Student: Which surface does this minibinder cover on its target, the molybdopterin synthase sulfur carrier subunit from Gammaproteobacteria?

Target: MKANQIHIRFFASLREAVGCAELVQPLSEACQAADLLTMLANRKELAAVDFAERNLLVAINQQLAGWQDWVTPGDEVAFFPPVTGG

Starting binder: DDEEERRRRLEEERRQRRFLRGVLRSFLRRARRIAEASGSGPAEDLVREIERFAERYAGKPDEDDEEEFEERALKLINAFQRFVRFIEARRRRQ

Co-folded model of the target and the binder:
Amino acid sequence: MKANQIHIRFFASLREAVGCAELVQPLSEACQAADLLTMLANRKELAAVDFAERNLLVAINQQLAGWQDWVTPGDEVAFFPPVTGG
Amino acid sequence: DDEEERRRRLEEERRQRRFLRGVLRSFLRRARRIAEASGSGPAEDLVREIERFAERYAGKPDEDDEEEFEERALKLINAFQRFVRFIEARRRRQ
């Protein structure tokens, strides 16, 4: 049976803003990481989280990725907030 | 009820830490290749910092250090991204 979803992880201040550390996102076809972030921002329960303004880092399957990199059903995707200096 | 909720949170934290360790392990391998190819001081420093992190937290199941672990891991992840962008910019200048 083919997975039609991806597993998403949130860390630190982003986890606190989202309200959970892990999330399952339906995905039947590959998309770019930027498109995935848009899908998350459109989820009703995440509407208050301003993903676009957080200057996030993304990893796909534990490897540093860019926003034009492809996410495929079955992947594990993590978003990290930037570390702000004092 | 409170005990079960606490166990659930601890399991989640362990999964999150394991994932972060995996990310840093991946970054370490990449940083080592860059350091070997270039002899770059900043690349060698980053390798050393990630290795030090791995040694400090090796084999420690520490619920009390969870915030510190995550904070240090994220600092290294951010440092690695900045390093990669620096290397990419340097290659463009030749």
């Amino acid at each position: 049976m083919k997975a039609n979803q991806i597993h998403i992880r949130f860390f630190a201040s982003l986890r606190e803003a989202v309200g959970c550390a892990e999330l399952v996102q339906p995905l039947s076809e590959a998309c770019q990481a930027a498109d995935l972030l848009t899908m998350l921002a459109n989820r009703k329960e995440l509407a208050a989280v301003d993903f676009a303004e957080r200057n996030l880092l993304v990893a796909i399957n534990q490897q540093l990725a860019g926003w034009q990199d492809w996410v495929t059903p079955g992947d594990e995707v993590a978003f990290f907030p930037p570390v702000t200096g004092g | 009820d409170d005990e079960e909720e606490r166990r659930r949170r601890l399991e989640e934290e362990r999964r999150q830490r394991r994932f972060l360790r995996g990310v840093l392990r991946s970054f370490l391998r990449r940083a080592r290749r860059i350091a070997e190819a270039s002899g770059s001081g900043p690349a060698e420093d980053l390798v050393r910092e990630i290795e030090r992190f791995a040694e400090r937290y090796a084999g420690k199941p520490d619920e009390d250090d969870e915030e510190e672990f995550e904070e240090r891991a994220l600092k290294l992840i951010n440092a690695f991204q900045r390093f990669v962008r620096f290397i990419e910019a340097r290659r463009r200048r030749q």

Tutor: Binder helices 1 and 3 cover strands and loops, where target F11, L57, L64 and F80 offer hydrophobic surface and target R9, R15 and E22 supply charge. All structures and outcomes here are computed, not measured.

Student: What do the binder replacements F19M and E70R do in the first round?

Tutor: They are predicted to diminish binding greatly, and no reliable pose emerges. Originally, F19 on helix 1 touches target R9, F11, Q62, E76 and A78, while E70 on helix 3 forms a salt bridge with target R15. Losing the ring and reversing the charge could both matter.

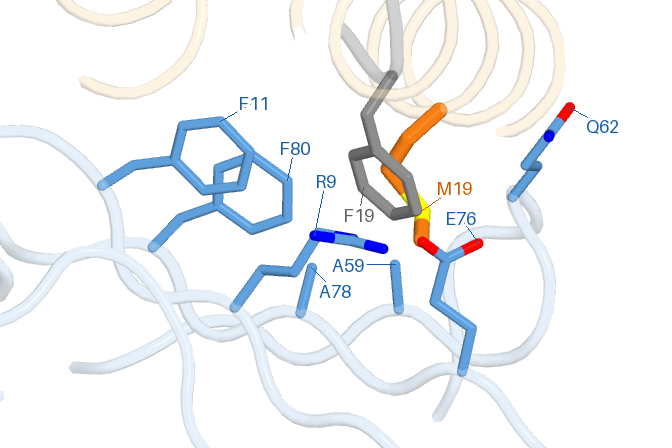
F19M beside target R9, F11 and Q62, with the old side chain gray, the new one orange and target residues blue. Here and below, any dashes link polar atoms that lie close in one sampled model; the description keeps to bonds found in a majority of the models.

Student: What about E12D with I77V?

Tutor: Predicted binding diminishes. On helix 1, the shorter D12 loses target A21 yet stays near the like charge of target E22. On helix 3, V77 still meets target F80, though with less hydrocarbon to bury.

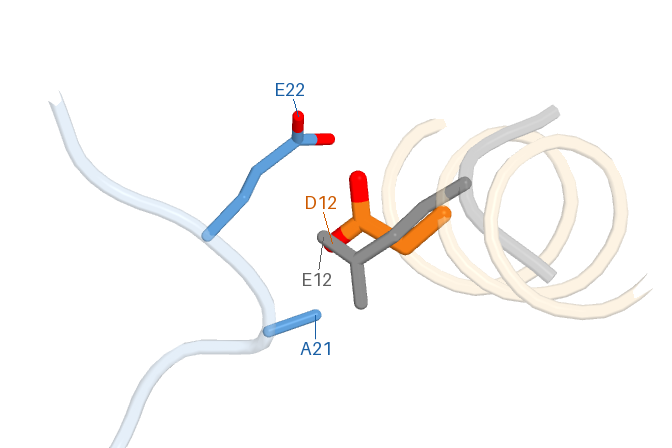
E12D with target A21 and E22.

Student: And G22Q with E70W?

Tutor: This pair is predicted to diminish binding sharply, leaving no dependable pose. G22 on helix 1 only grazes target Q62, so glutamine might crowd it, and tryptophan cannot replace the salt bridge to target R15.

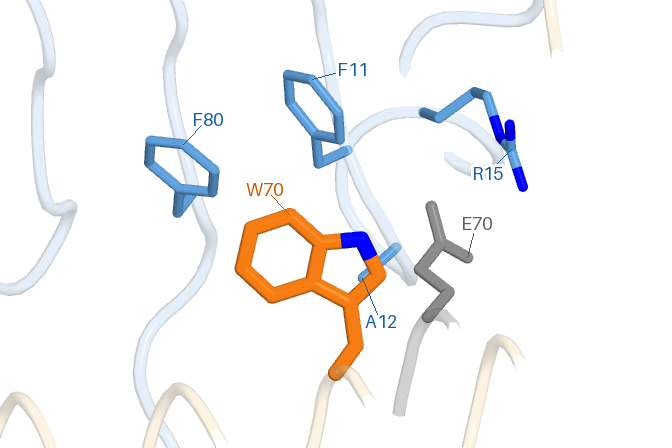
E70W with target F11, A12 and R15.

Student: How do F19I and L20F fare?

Tutor: They are predicted to diminish binding greatly. I19 loses target Q62 and A78, while its neighbor F20 touches target F11 and F80 just as leucine does. Binder R15 also loses its salt bridge to target E22, and binder Q16 its hydrogen bond to target R9.

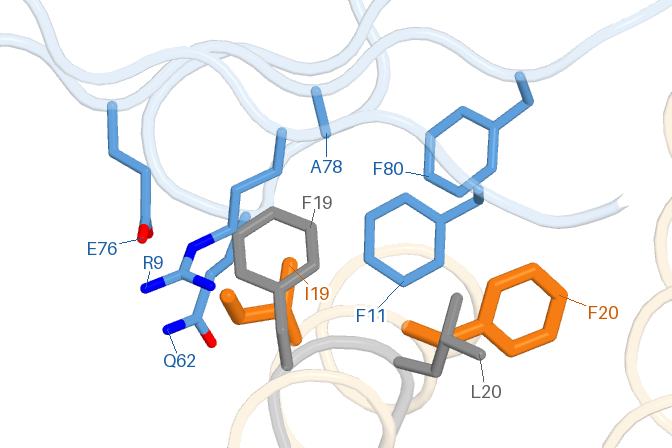
F19I and L20F with target R9, F11, Q62 and F80.

Student: Next, F19Y and Q81P?

Tutor: The prediction is diminished binding. Y19 keeps the ring's contacts and adds a hydrogen bond to the backbone of target Q62, but P81 loses target L57. Proline may distort helix 3, as binder N78 and F80 lose contacts too.

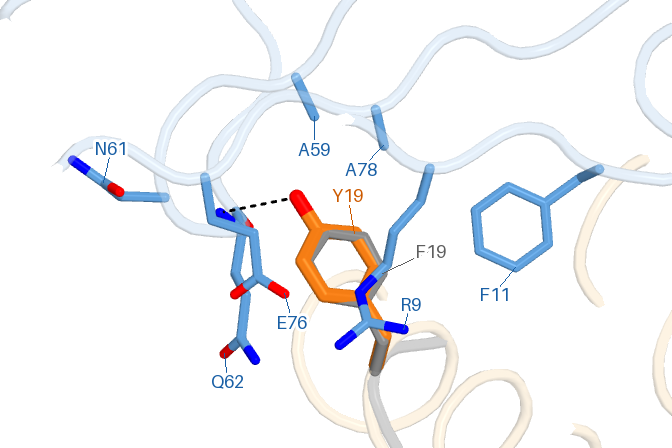
F19Y with target R9, F11 and Q62.

Student: What happens with R15Q and Q81L?

Tutor: Together they are predicted to diminish binding. Q15 on helix 1 removes a like charge near target R9, but also the salt bridge to target E22. L81, although more hydrophobic than glutamine, keeps target L57 and loses target L64.

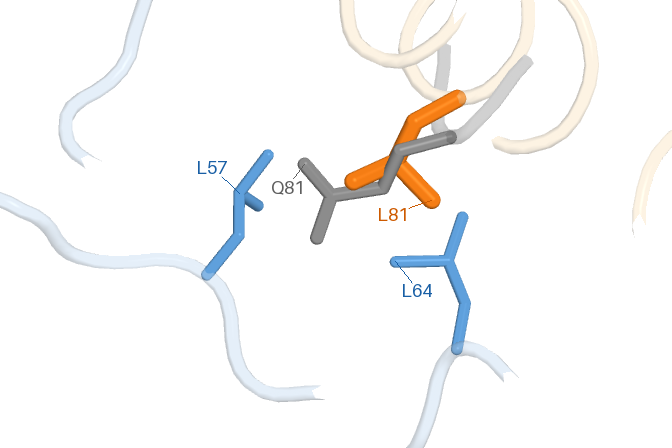
Q81L with target L57 and L64.

Student: And R21M with N78F?

Tutor: These are predicted to boost binding, and both carry forward as the running best. Position 21 on helix 1 has no lasting target contact either way. On helix 3, F78 gives up asparagine's hydrogen bond to the backbone of target V83 and lies against target L57, F80, P81 and P82. Binder E71 and L74 now reach target V83. A ring plausibly suits this nonpolar patch, though its effect is not isolated.

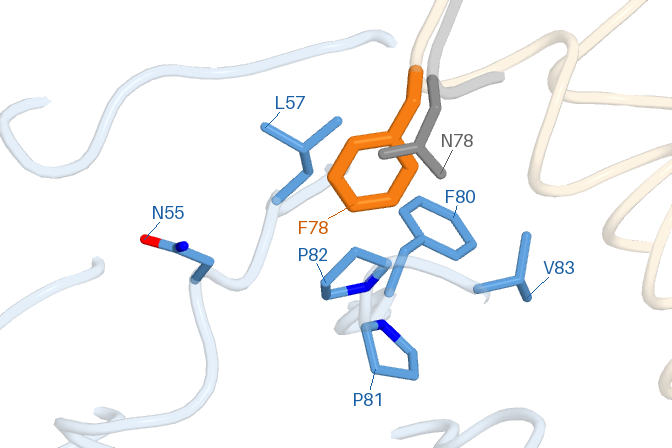
N78F with target L57, F80, P81 and P82.

Student: From there, what do Q16Y and I77Y do?

Tutor: Binding is predicted to diminish steeply, with no trustworthy pose. Q16 on helix 1 normally hydrogen-bonds to target R9 and the backbone of target F10 and A21, while I77 rests against target F80. Tyrosine may be too bulky at either spot.

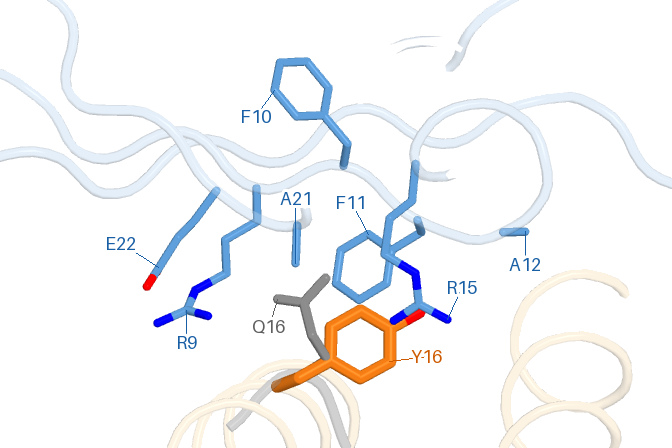
Q16Y with target R9, F10, F11 and A21.

Student: How about F19I with F78Q?

Tutor: Predicted binding diminishes greatly. I19 again misses target Q62 and A78. Q78 restores the backbone hydrogen bond to target V83 but abandons target L57, F80 and P81, probably a poor exchange.

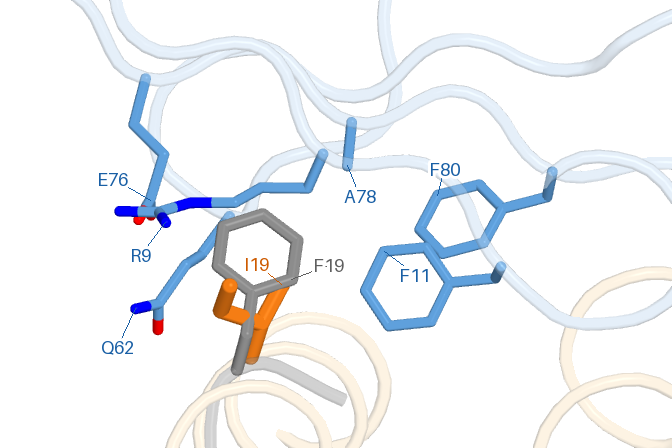
F19I with target F11, Q62 and A78.

Student: And F19S with F78I?

Tutor: That too is predicted to diminish binding greatly. S19 trades the ring's broad contact for a hydrogen bond to target E76. I78 touches only target P82 and V83, suggesting that hydrophobicity without the ring's reach is insufficient.

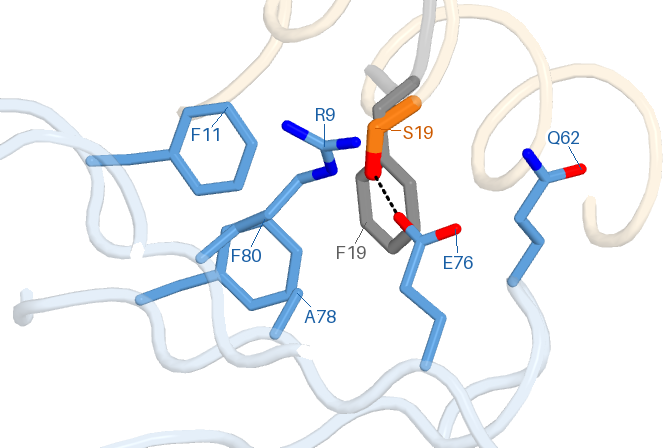
F19S with target R9, F11 and E76.

Student: What comes of F19L and E70Q?

Tutor: They are predicted to diminish binding. Like isoleucine, L19 falls short of target Q62 and A78. Neutral Q70 keeps a hydrogen bond to the backbone of target A12 but loses the salt bridge to target R15.

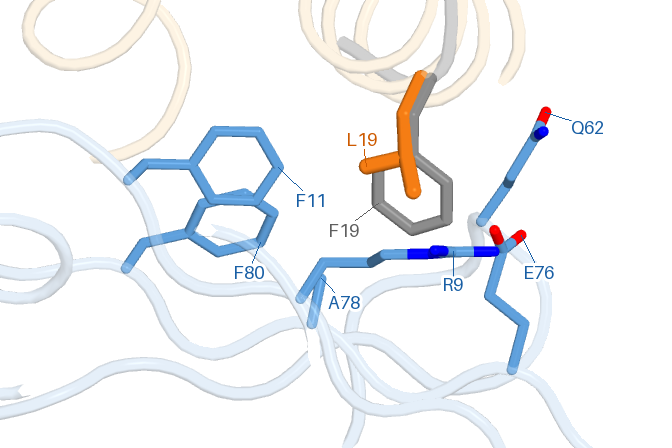
F19L with target F11, Q62 and A78.

Student: What of E71I and L74F?

Tutor: These helix 3 replacements are predicted to diminish binding markedly. I71 loses target V83. F74 keeps target F80 and V83 and reaches target F11 and A12, just where binder E70 loses its contacts. The ring may be displacing the glutamate.

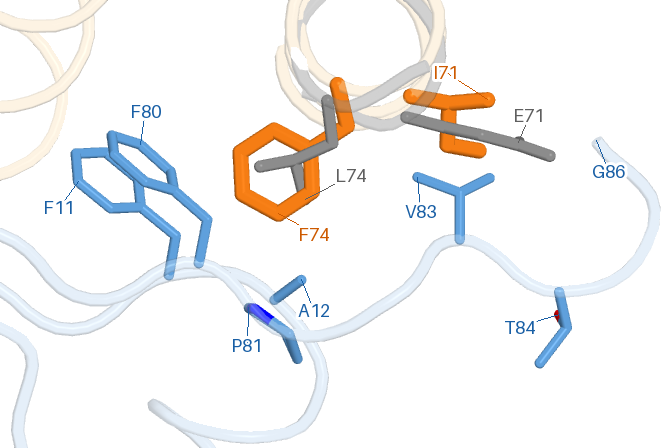
L74F and E71I with target F11, A12, F80 and V83.

Student: And V23T with E55R?

Tutor: The pair is predicted to boost binding and becomes the running best, joining M21 and F78. T23 on helix 1 touches target Q62 as valine does, and position 55 on helix 2 has no lasting target contact before or after. Binder F19 gains target F80 and binder F27 gains target Q63. Helix 1 may settle differently, but the replaced residues' own contacts do not explain the result.

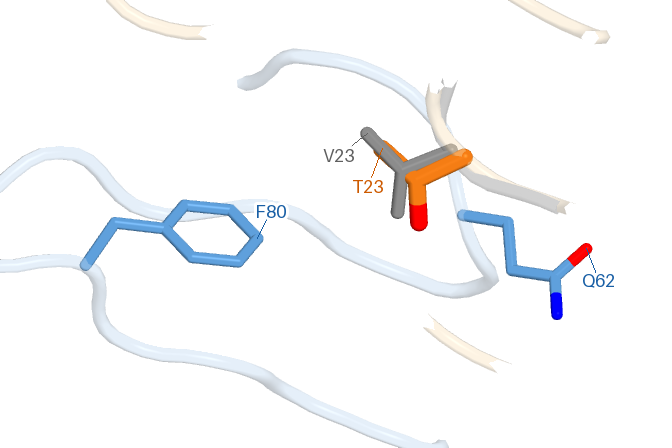
V23T with target Q62 and F80.

Student: How does that design take F19I and R72E?

Tutor: Binding is predicted to diminish. I19 loses target Q62, A78 and F80, and binder Q16 loses its hydrogen bond to target R9. Position 72 on helix 3 makes no stable target contact with either charge, so the missing ring is the likelier cause.

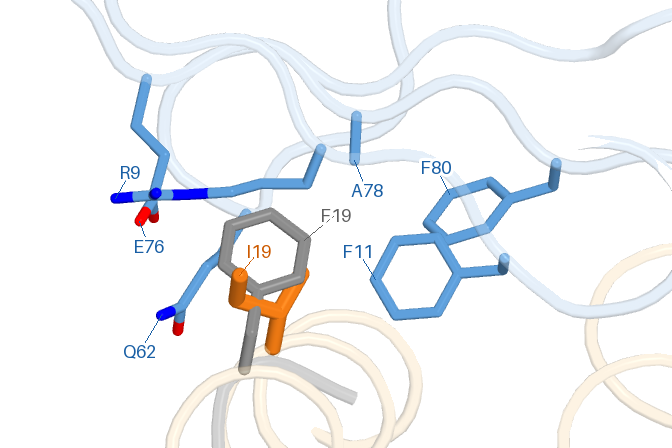
F19I with target Q62, A78 and F80.

Student: What about Q16N with F19I?

Tutor: Again, predicted binding diminishes. I19 loses the same contacts, and the shorter N16 retains only a touch on target F11, without glutamine's hydrogen bonds.

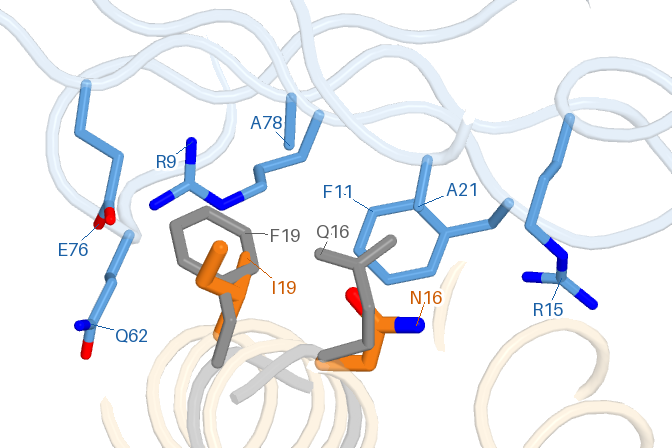
F19I and Q16N with target R9, F11, A21 and Q62.

Student: And Q16N with F83H?

Tutor: This round is also predicted to diminish binding. Here N16 keeps the hydrogen bonds, but its side-chain packing against target A21 disappears, and binder F19 loses target F11. Position 83 on helix 3 has no lasting target contact either way, although histidine could affect the binder's fold.

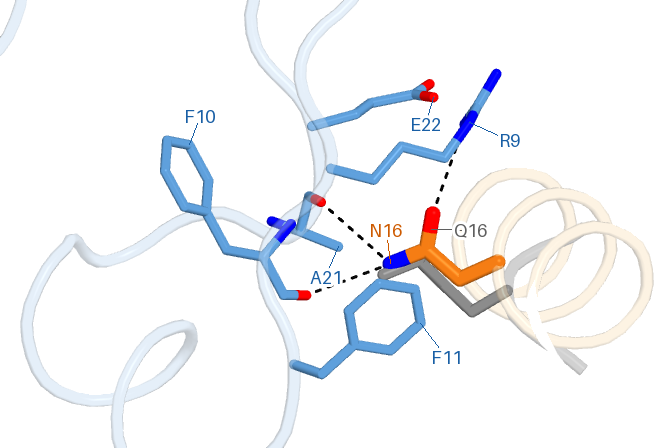
Q16N with target R9, F10, F11 and A21.

Student: What do R15K and Q16N give?

Tutor: Diminished binding is predicted. K15 preserves the salt bridge to target E22, while N16 bonds to target R9 and F10 but loses target A21 entirely. Every asparagine variant has less contact with that alanine, suggesting glutamine's length matters.

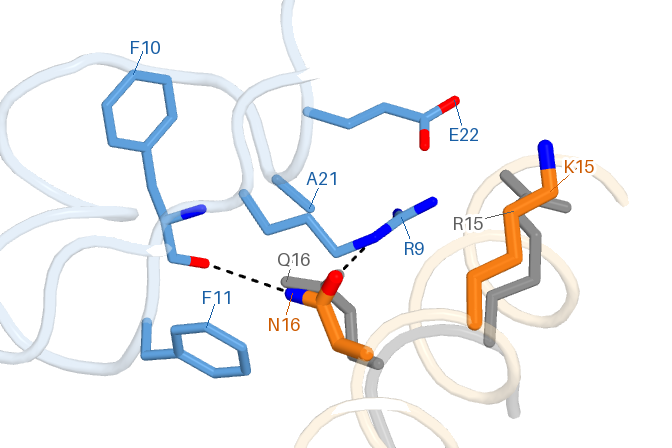
Q16N and R15K with target R9, F10, A21 and E22.

Student: And L20W with E70Q?

Tutor: They are predicted to diminish binding severely. W20 still meets target F11 and F80, but binder Q16 and S26 lose hydrogen bonds to target R9 and Q62 respectively, perhaps through crowding. Q70 again lacks the salt bridge to target R15.

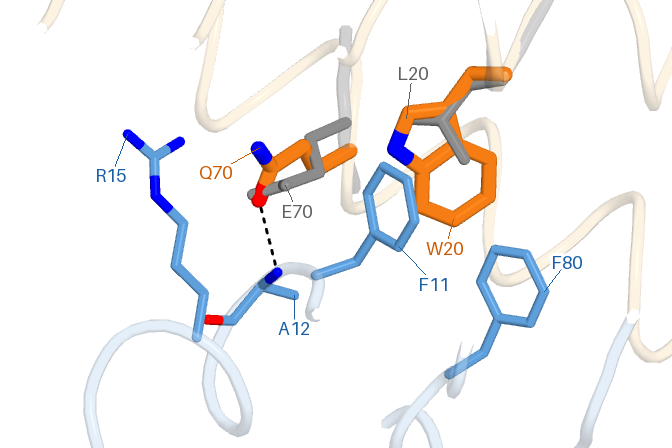
E70Q and L20W with target F11, A12, R15 and F80.

Student: Which design is best overall?

Tutor: The one carrying R21M, V23T, E55R and N78F, which has a confidently modelled interface and is predicted to bind better than the start.

Final binder: DDEEERRRRLEEERRQRRFLMGTLRSFLRRARRIAEASGSGPAEDLVREIERFARRYAGKPDEDDEEEFEERALKLIFAFQRFVRFIEARRRRQ

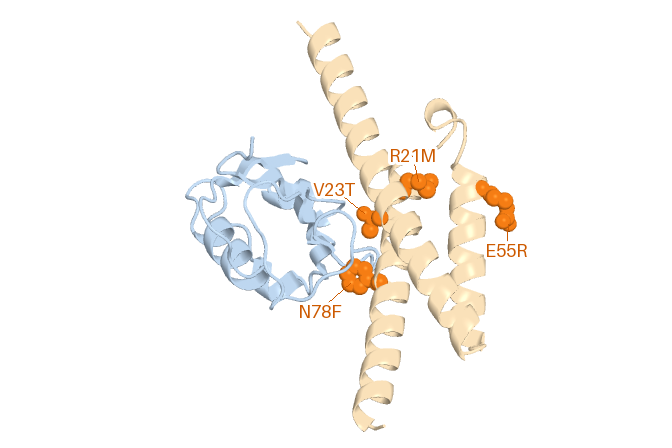
The final complex, with the target pale blue, the binder pale orange and side chains differing from the start as orange spheres.

Student: So what does this target want from a binder?

Tutor: Replacements come in pairs, so individual preferences are inferences. The predictions favor phenylalanine at binder position 19, spanning target R9, F11, Q62 and A78, and at position 78, covering target L57, F80, P81 and P82. Between them, they favor aliphatic binder L20, L74 and I77 against target F80, with binder Q81 reaching target L57 and L64.

Around that core, they favor binder Q16 for its hydrogen bonds and reach, binder E70 opposite target R15, and a positive charge at binder position 15 opposite target E22. They discourage smaller side chains at binder positions 16, 19 and 78, aromatic bulk at 16, 20, 74 and 77, proline in helix 3, and giving up either salt bridge.